Mutating an antibody Fv against a kinesin light chain

The surface this antibody covers is made of two loops and the helix ends beside them, on a kinesin light chain from Rotaria. Both loops carry prolines and histidines, and one also offers a pair of leucines, a serine and backbone groups available for hydrogen bonding. The sequence used here may be a single domain of the protein.

Target sequence: MGDYSKSLEFYEKSIKIKETSLPPNHPNLAISYGNIGQVYDNMGNYSKALSFLEKALAIQQKTLLPSHPHIKETMRRINNVKKV

Starting Fv: VH: DVQLQESGPSLVKPSQTLSLTCSVTGDSIETGSGSWIRKFPGNRLEYMGYVDALDYTHYNPSLKSRISITRDTSKNQYYLDLNSVTTEDTATYYCANLKDNYWGQGTLVTVSA VL: DIVLTQSPATLSVTPGNSVSLSCRASQSVSKYLHWYQQKSHESPRLLIKAASTRASGIPSRFSGSGSGTDFTLSINSVETEDFGMYFCQQDYSDPITFGGGTKLEIK

Predicted complex (target, then binder):
């Protein structure tokens, strides 16, 4: 396993800051959930990866148009996790 | 109650820049997206583009070199700039939040010498 | 660009009768197809979102169906306030596009 714990610590800190400073469902928070989800996917923890990617998608679907590239990227990441 | 109101000139000369403001009341635009749509004479609707909460923009390719859509969250406003207008740009211009289904009343802009 | 073709261009109906309006997409838009009504001098009014879900405050005589490329707006028992323009719109793929419209008029 690579040293993903530093990446997780960074993204968890970023998420806490965003959760306290942004309105609910701001798409910047979804970016952080997407990034943590990717870290868990890289670690082989596909259950947690999917959990965070679905959180990202839920926010994006509430606030962004369906054609938005961030929605498409999150869906691509979800599909990749499910193939494993 | 969320309201959108377009403002700007009703008459613009060819080759000038058409600039419109969309003022939003009753909710913050910080998490929203703002679209511009226009209706030509003859009832044809054209989607022009949007700006979202990440300041990501997408423009209709037919307008891409002439259009700019921006926002100012401190004023709670969206903006449309359309450069180098011609008489074919005469239309009623709407701002809208398509995701949440809010539309402005529209403003007629005539492009005439 | 995804082209939305609406038919018929004009539809004449006697109030009380039912009608169906067609929207066909040049490629699949999944369920991301929306229907608007626009009366003279008014902004577009959302009727149906995501092919089949009525927007808030829309009477139950309006219904939508379809997915992929073929979509239908149905108006059961047309009322006099229903006359005007009807547009479909997709947001599946950028750029967002509108159909050319169907004019619903009194027979």
């Amino acid at each position: 396993m690579g040293d993903y714990s530093k990446s997780l610590e960074f993204y968890e800190k970023s998420i806490k800051i965003k959760e306290t400073s942004l309105p609910p469902n701001h798409p910047n928070l979804a970016i952080s959930y997407g990034n943590i989800g990717q870290v868990y996917d890289n670690m082989g923890n596909y259950s947690k990866a999917l959990s965070f990617l679905e959180k990202a998608l839920a926010i994006q679907q509430k606030t962004l148009l369906p054609s938005h590239p961030h929605i498409k990227e999150t869906m691509r990441r979800i599909n990749n996790v499910k193939k494993v | 109650d969320v309201q959108l109101q377009e403002s700007g000139p009703s008459l613009v000369k060819p080759s000038q820049t058409l600039s419109l403001t969309c003022s939003v009341t009753g909710d913050s635009i910080e998490t929203g997206s703002g679209s511009w749509i226009r209706k030509f004479p003859g009832n044809r609707l054209e989607y022009m583009g949007y700006v979202d909460a990440l300041d990501y923009t997408h423009y209709n390719p037919s307008l891409k070199s002439r259009i700019s859509i921006t926002r100012d969250t401190s004023k709670n406003q969206y903006y449309l700039d359309l450069n180098s207008v011609t008489t074919e740009d005469t239309a009623t211009y709407y701002c809208a939040n398509l995701k949440d289904n809010y539309w402005g009343q529209g403003t007629l802009v005539t492009v005439s010498a | 660009d995804i082209v939305l073709t609406q038919s018929p261009a004009t539809l004449s109906v006697t109030p009380g009768n039912s009608v169906s309006l067609s929207c066909r997409a040049s490629q699949s838009v999944s369920k991301y197809l929306h229907w608007y009504q626009q009366k003279s001098h008014e902004s577009p009014r959302l009727l149906i979102k995501a092919a089949s879900t009525r927007a808030s405050g829309i009477p139950s005589r309006f219904s939508g169906s379809g997915s992929g490329t073929d979509f239908t707006l149905s108006i059961n028992s047309v009322e006099t306030e229903d006359f005007g323009m009807y547009f479909c719109q997709q947001d599946y793929s950028d750029p967002i596009t509108f159909g050319g419209g169907t004019k619903l008029e009194i027979k």

All structures and binding outcomes below come from computation, and none has been measured. Numbering runs sequentially along each chain and follows no antibody scheme. Antibody residues are marked VH or VL, and unmarked residues belong to the target.

In the starting model, VH Glu30 and VH Thr31 of CDR-H1 rest on target Pro23, and the threonine also meets His26. In CDR-H2, VH Tyr50 lies against Leu65, VH Asp52 hydrogen-bonds to His68, VH Ala53 and VH Leu54 cover the area around Pro27, and VH Tyr56 covers His68 and Pro69. VH Lys99 of CDR-H3 bonds to the backbone of Gln61 and leans on Lys62. VL Tyr32, VL Asp91 and VL Asp94 gather around Pro66 and Ser67. Each step mutates the running best, initially this design, and is judged against it.

Step 1 makes VH E30P, which is predicted to bind worse and is dropped. The glutamate rests on Pro23, but the variant cannot be placed reliably on the target, so its contacts are unknown. Proline restricts the backbone and may distort CDR-H1 here.

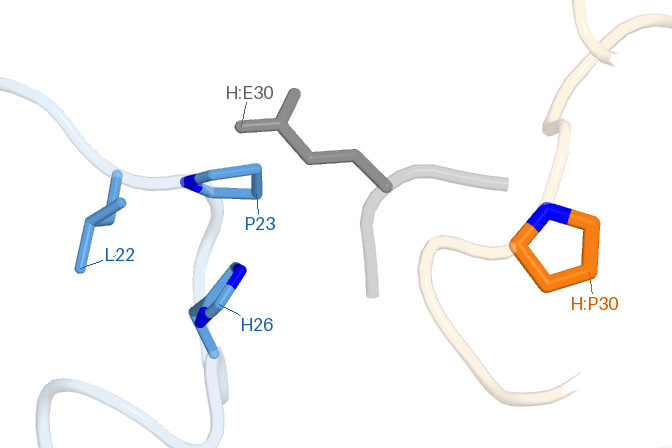
VH E30P laid onto the earlier design's pose near target Leu22, Pro23 and His26, with the old side chain gray, the new one orange and target residues blue. Dashes in these pictures mark polar contacts in a single prediction; the text follows the consensus of the predictions, so the two can differ.

Step 2 pairs VL D91M with VL D94W, and the variant underperforms in silico. In the running best, VL Asp91 contacts Pro66 and forms a backbone-to-backbone hydrogen bond with Ser67, to which VL Asp94 also bonds. The variant yields no trustworthy pose. Two larger, nonpolar side chains may crowd CDR-L3, though their effects cannot be separated, and neither is kept.

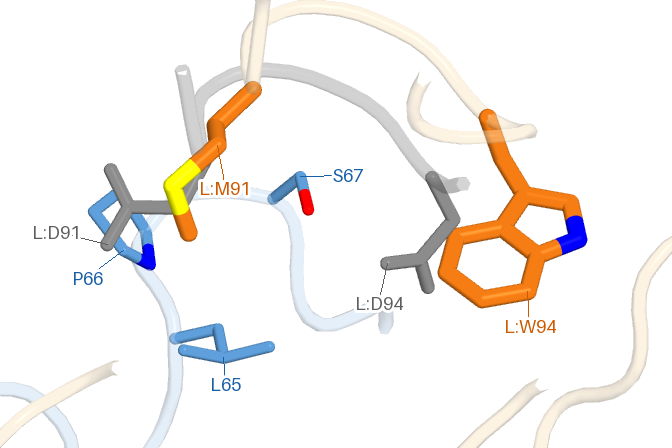
VL D91M and VL D94W beside target Leu65, Pro66 and Ser67.

Step 3, VH L54D with VH L98Y, comes out behind in the prediction and is discarded. VH Leu54 sits against Pro27, Asn28 and Ile31, while VH Leu98 only grazes Leu65. The variant's placement is uncertain. A charge would plausibly suit the largely nonpolar patch around Pro27 poorly, but the tyrosine could also be responsible.

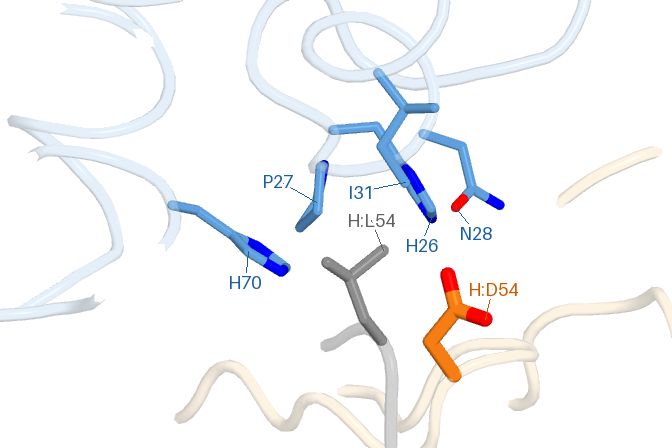
VH L54D among target His26, Pro27, Asn28, Ile31 and His70.

In step 4, VL Y92V, the modelled interaction gets weaker, so the tyrosine stays. It only brushes Pro66, Ser67 and Lys72, and the valine variant has no dependable pose. Such faint contacts explain little, although the aromatic ring may support the shape of CDR-L3.

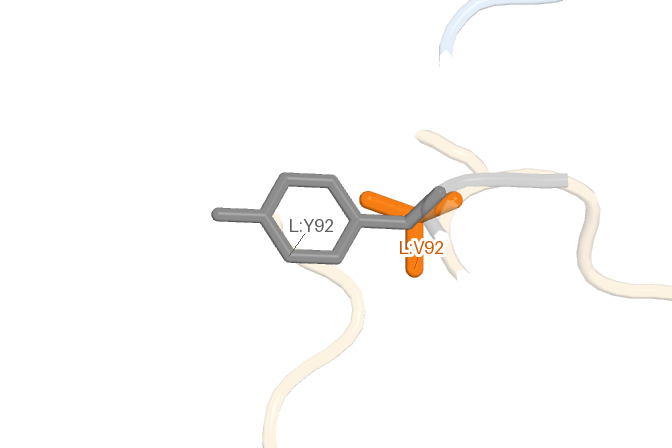
VL Y92V, with no target residue close enough to be drawn.

Step 5 introduces VH D52N, which is predicted to bind worse and is set aside. The aspartate hydrogen-bonds to His68, and with asparagine the model settles on no clear arrangement. Since the two side chains are nearly the same size, the negative charge or the second oxygen acceptor probably matters beside this histidine.

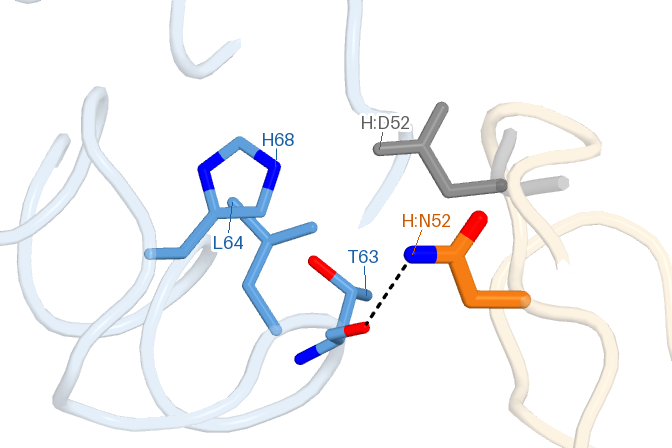
VH D52N near target Thr63, Leu64 and His68.

Step 6 combines VH E30I and VH S33V, and the pair comes out far ahead in the prediction. Isoleucine keeps the glutamate's contact with Pro23. Valine packs against Leu65, where serine had no consistent contact, and VH Lys99 gains a hydrogen bond to the backbone of Leu64. Both mutations bring nonpolar side chains to nonpolar partners, a likely source of the gain, though neither can be credited alone. Both enter the running best.

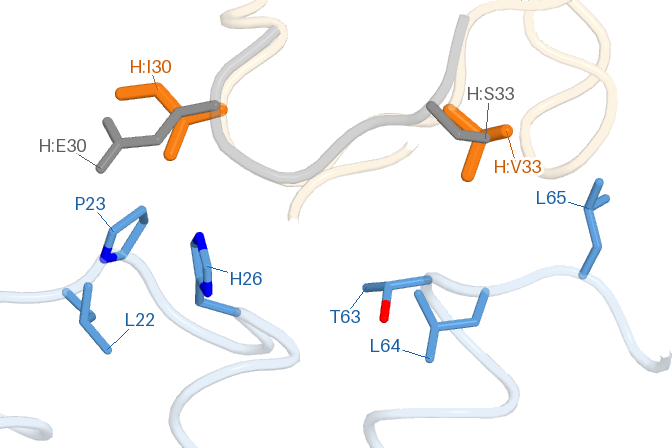
VH E30I and VH S33V with target Leu22, Pro23, His26, Thr63, Leu64 and Leu65.

Step 7, VL S93V, outperforms the running best in silico and is carried forward. Serine and valine alike make only glancing contact with Ser67, so the contacts do not account for the gain. An effect on the conformation of CDR-L3 is one possibility.

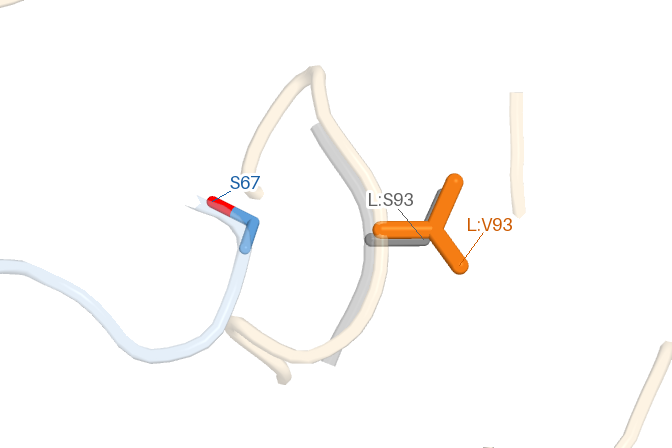
VL S93V next to target Ser67.

Step 8 makes VH N101G and VL Y32H, and the modelled interaction gets stronger. VH position 101 has no stable contact with the target before or after. The histidine in CDR-L1 lies against Pro66 as the tyrosine did, and VH Lys99 adds packing against Leu65. Glycine may let CDR-H3 settle differently, or the smaller ring may fit Pro66 better. The two are kept together.

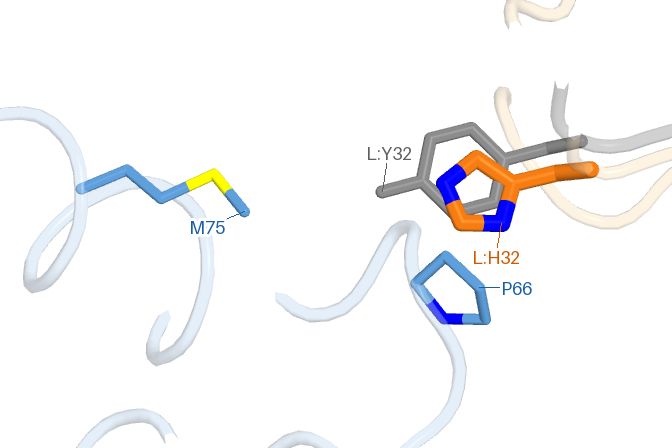
VL Y32H with target Pro66 and Met75.

Step 9, VH L98F, underperforms in silico, and leucine is retained. Both side chains merely skim Leu65. The ring adds bulk without adding contact and may be awkward within CDR-H3, but the contacts themselves show no cause.

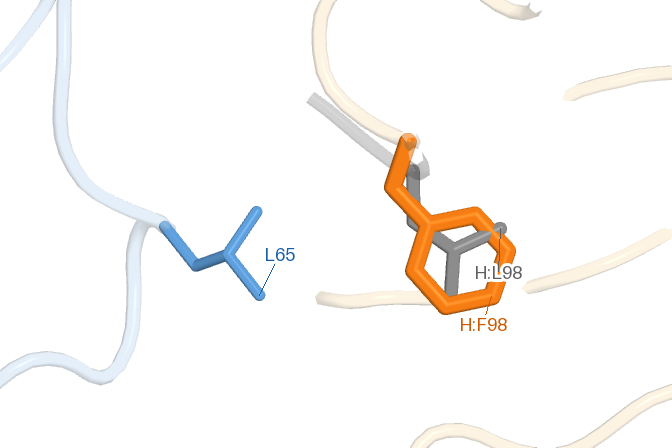
VH L98F near target Leu65.

Step 10 joins VH T31V to VL D94Y, and the result is predicted to bind worse. Valine keeps the threonine's contacts with Pro23 and His26. Tyrosine trades the aspartate's hydrogen bond to Ser67 for one to the backbone of Pro66, while resting on Ser67. VH Leu54 also reaches His70, and the backbone of VL Tyr92 bonds to Ser67. These added contacts leave the loss unexplained, a reminder that more contacts need not mean a better prediction. Neither mutation is kept.

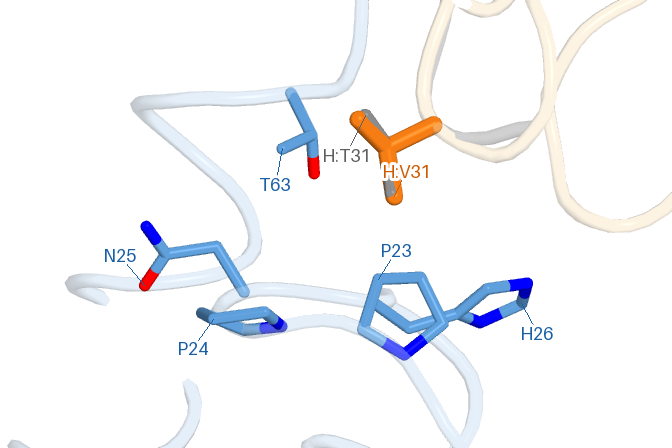
VH T31V among target Pro23, Pro24, Asn25, His26 and Thr63.

Step 11, VL Y92F, comes out about level in the prediction, leaving the running best unchanged. Phenylalanine still brushes Pro66 and Ser67 but no longer reaches Lys72. Set beside the valine of step 4, this suggests that the ring matters and the hydroxyl is dispensable.

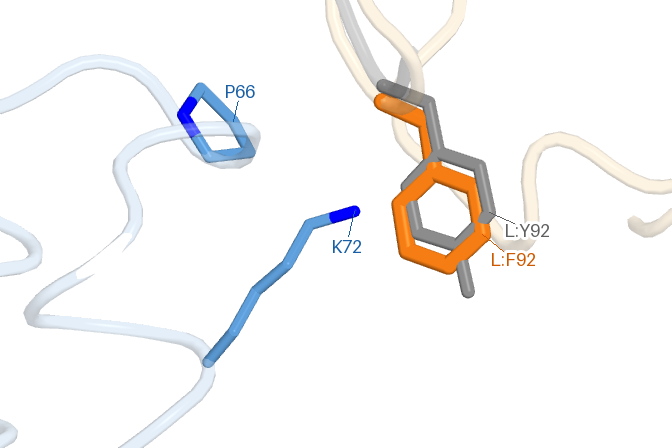
VL Y92F with target Pro66 and Lys72.

With VH Y56R and VH K99W in step 12, the modelled interaction gets much weaker, and both are rejected. VH Tyr56 covers His68 and Pro69, while VH Lys99 bonds to the backbone of Gln61 and lies along Lys62 and Leu65. No reliable pose emerges for the variant. Arginine lacks tyrosine's aromatic face, and tryptophan lacks lysine's flexible reach and charged tip, so either change could be costly.

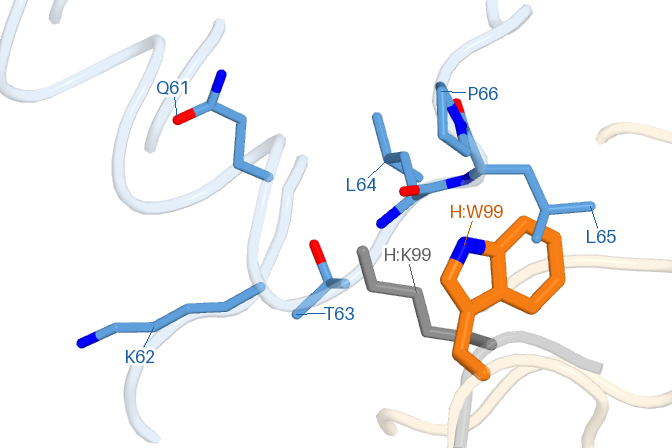
VH K99W laid onto the earlier design's pose, beside target residues Gln61 through Pro66.

Step 13, VL D91L, is predicted to bind about as well as the running best and is not adopted. Leucine keeps the contact with Pro66 and adds Leu65, but lacks the backbone hydrogen bond to Ser67. VH Lys99 gains a bond to the backbone of Lys62 and packing against Thr63 and Leu64. Gains and losses may cancel, and the charge at VL position 91 seems unnecessary.

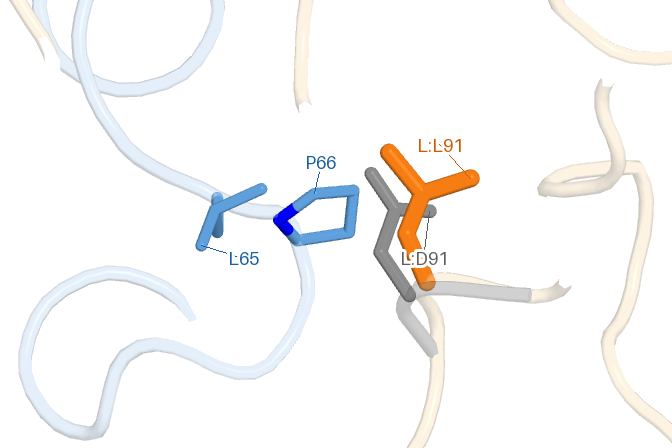
VL D91L beside target Leu65 and Pro66.

Step 14 makes VH V33Q, which comes out behind in the prediction, so valine remains. Its packing against Leu65 dwindles to a light touch with glutamine, and VH Asp52 loses a contact with Leu64. A compact nonpolar side chain appears to suit Leu65 better than a longer, polar one.

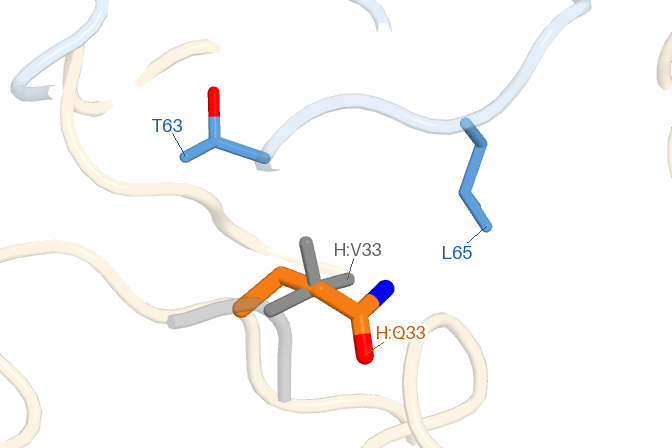
VH V33Q near target Thr63 and Leu65.

Step 15, VL V93P, is predicted to bind better and joins the running best. Proline, like valine, hardly meets Ser67, but its neighbours' contacts change. VL Tyr92 now packs against Pro66 and Ser67, and VL Asp94 bonds to Ser67 through its backbone instead of its side chain. Proline may hold CDR-L3 in a shape that fits the target loop.

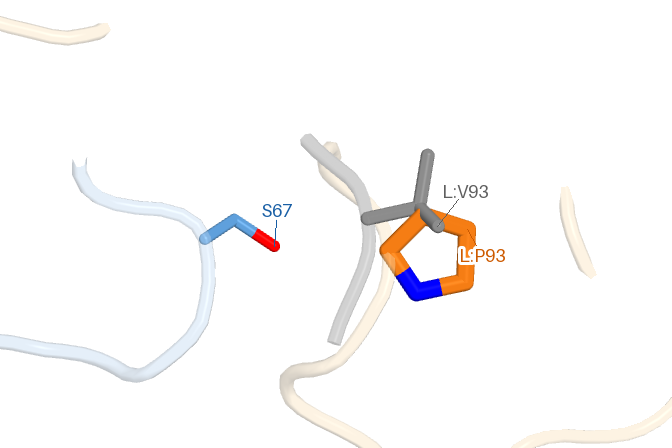
VL V93P next to target Ser67.

Step 16 combines VH Y56S with VL D94P and underperforms in silico by a wide margin. Where the tyrosine covered His68 and Pro69, serine only grazes His68. The proline still rests on Ser67 but loses the backbone hydrogen bond, consistent with its lack of an amide hydrogen. Either loss could drive the result, and both mutations are dropped.

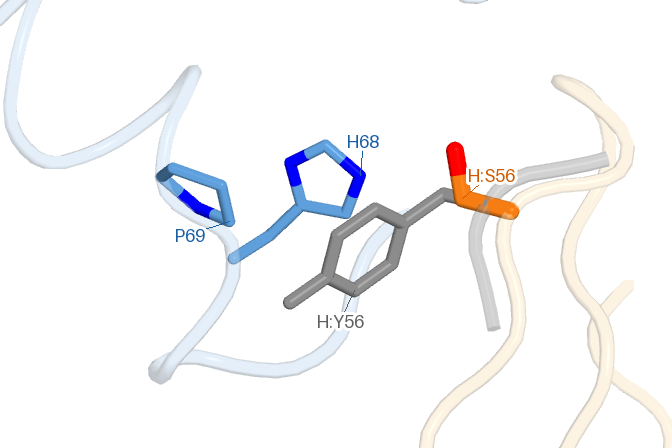
VH Y56S with target His68 and Pro69.

In step 17, VH L98Q, the modelled interaction gets weaker, and leucine stays. Glutamine packs against Leu65, which leucine only skimmed, but VH Lys99 loses its packing against Lys62 and Leu65. Taken with the phenylalanine result, this suggests that VH Leu98 helps shape CDR-H3 more than it engages the target.

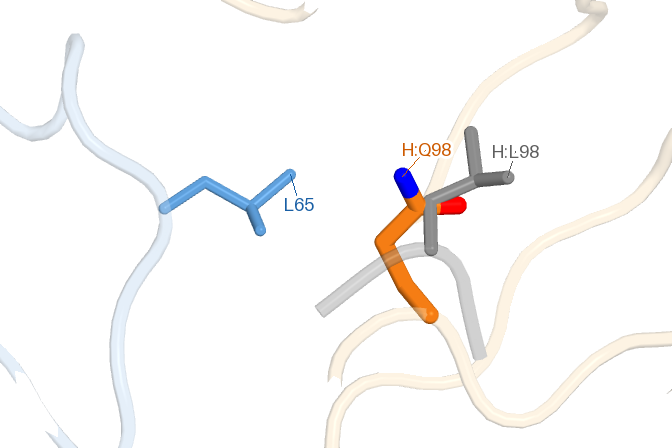
VH L98Q near target Leu65.

The best design overall is the one reached in step 15. It carries VH E30I, S33V and N101G with VL Y32H and S93P. It is predicted to bind far better than the starting Fv, and its interface is modelled with confidence.

Final Fv: VH: DVQLQESGPSLVKPSQTLSLTCSVTGDSIITGVGSWIRKFPGNRLEYMGYVDALDYTHYNPSLKSRISITRDTSKNQYYLDLNSVTTEDTATYYCANLKDGYWGQGTLVTVSA VL: DIVLTQSPATLSVTPGNSVSLSCRASQSVSKHLHWYQQKSHESPRLLIKAASTRASGIPSRFSGSGSGTDFTLSINSVETEDFGMYFCQQDYPDPITFGGGTKLEIK

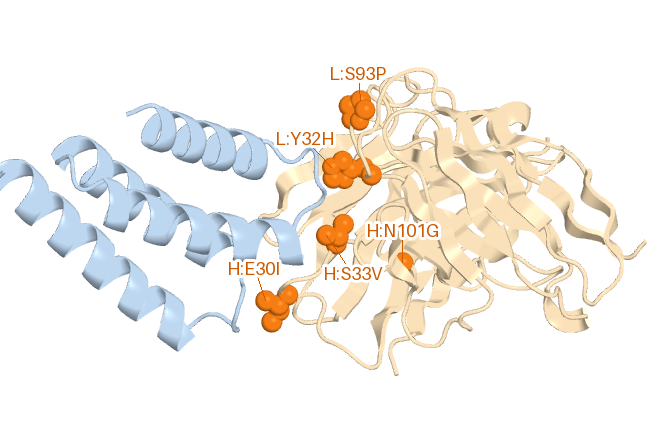
The whole final complex, with the target pale blue, the Fv pale orange and the side chains that differ from the start as orange spheres.

The predictions favor a binder that grips the target from Gln61 to Pro69 while covering Pro23 and Pro27. Nonpolar side chains suit the prolines and Leu65: VH Ile30 on Pro23, VH Ala53 and VH Leu54 on Pro27, and a compact VH Val33 joining VH Tyr50 on Leu65. The favored polar contacts are an aspartate at VH 52 for His68 and a lysine at VH 99 for the backbone of Gln61 and Leu64. Rings at VH 56, VL 32 and VL 92 cover Pro69 and Pro66. The preferences at VH 54, 56 and 99 and at VL 32 and 94 rest on paired mutations and are less certain.

Behind these contacts, the predictions favor leucine at VH 98 and proline at VL 93, probably for loop shape, with the backbone of VL Asp94 free to bond to Ser67. They disfavor proline at VH 30, glutamine at VH 33, asparagine at VH 52, an aromatic ring or glutamine at VH 98, and loss of the ring at VL 92. Every variant that replaces VL Asp94 falls behind, and both of the largest predicted losses include replacement of VH Tyr56, so these two, along with VH Lys99, are best left in place.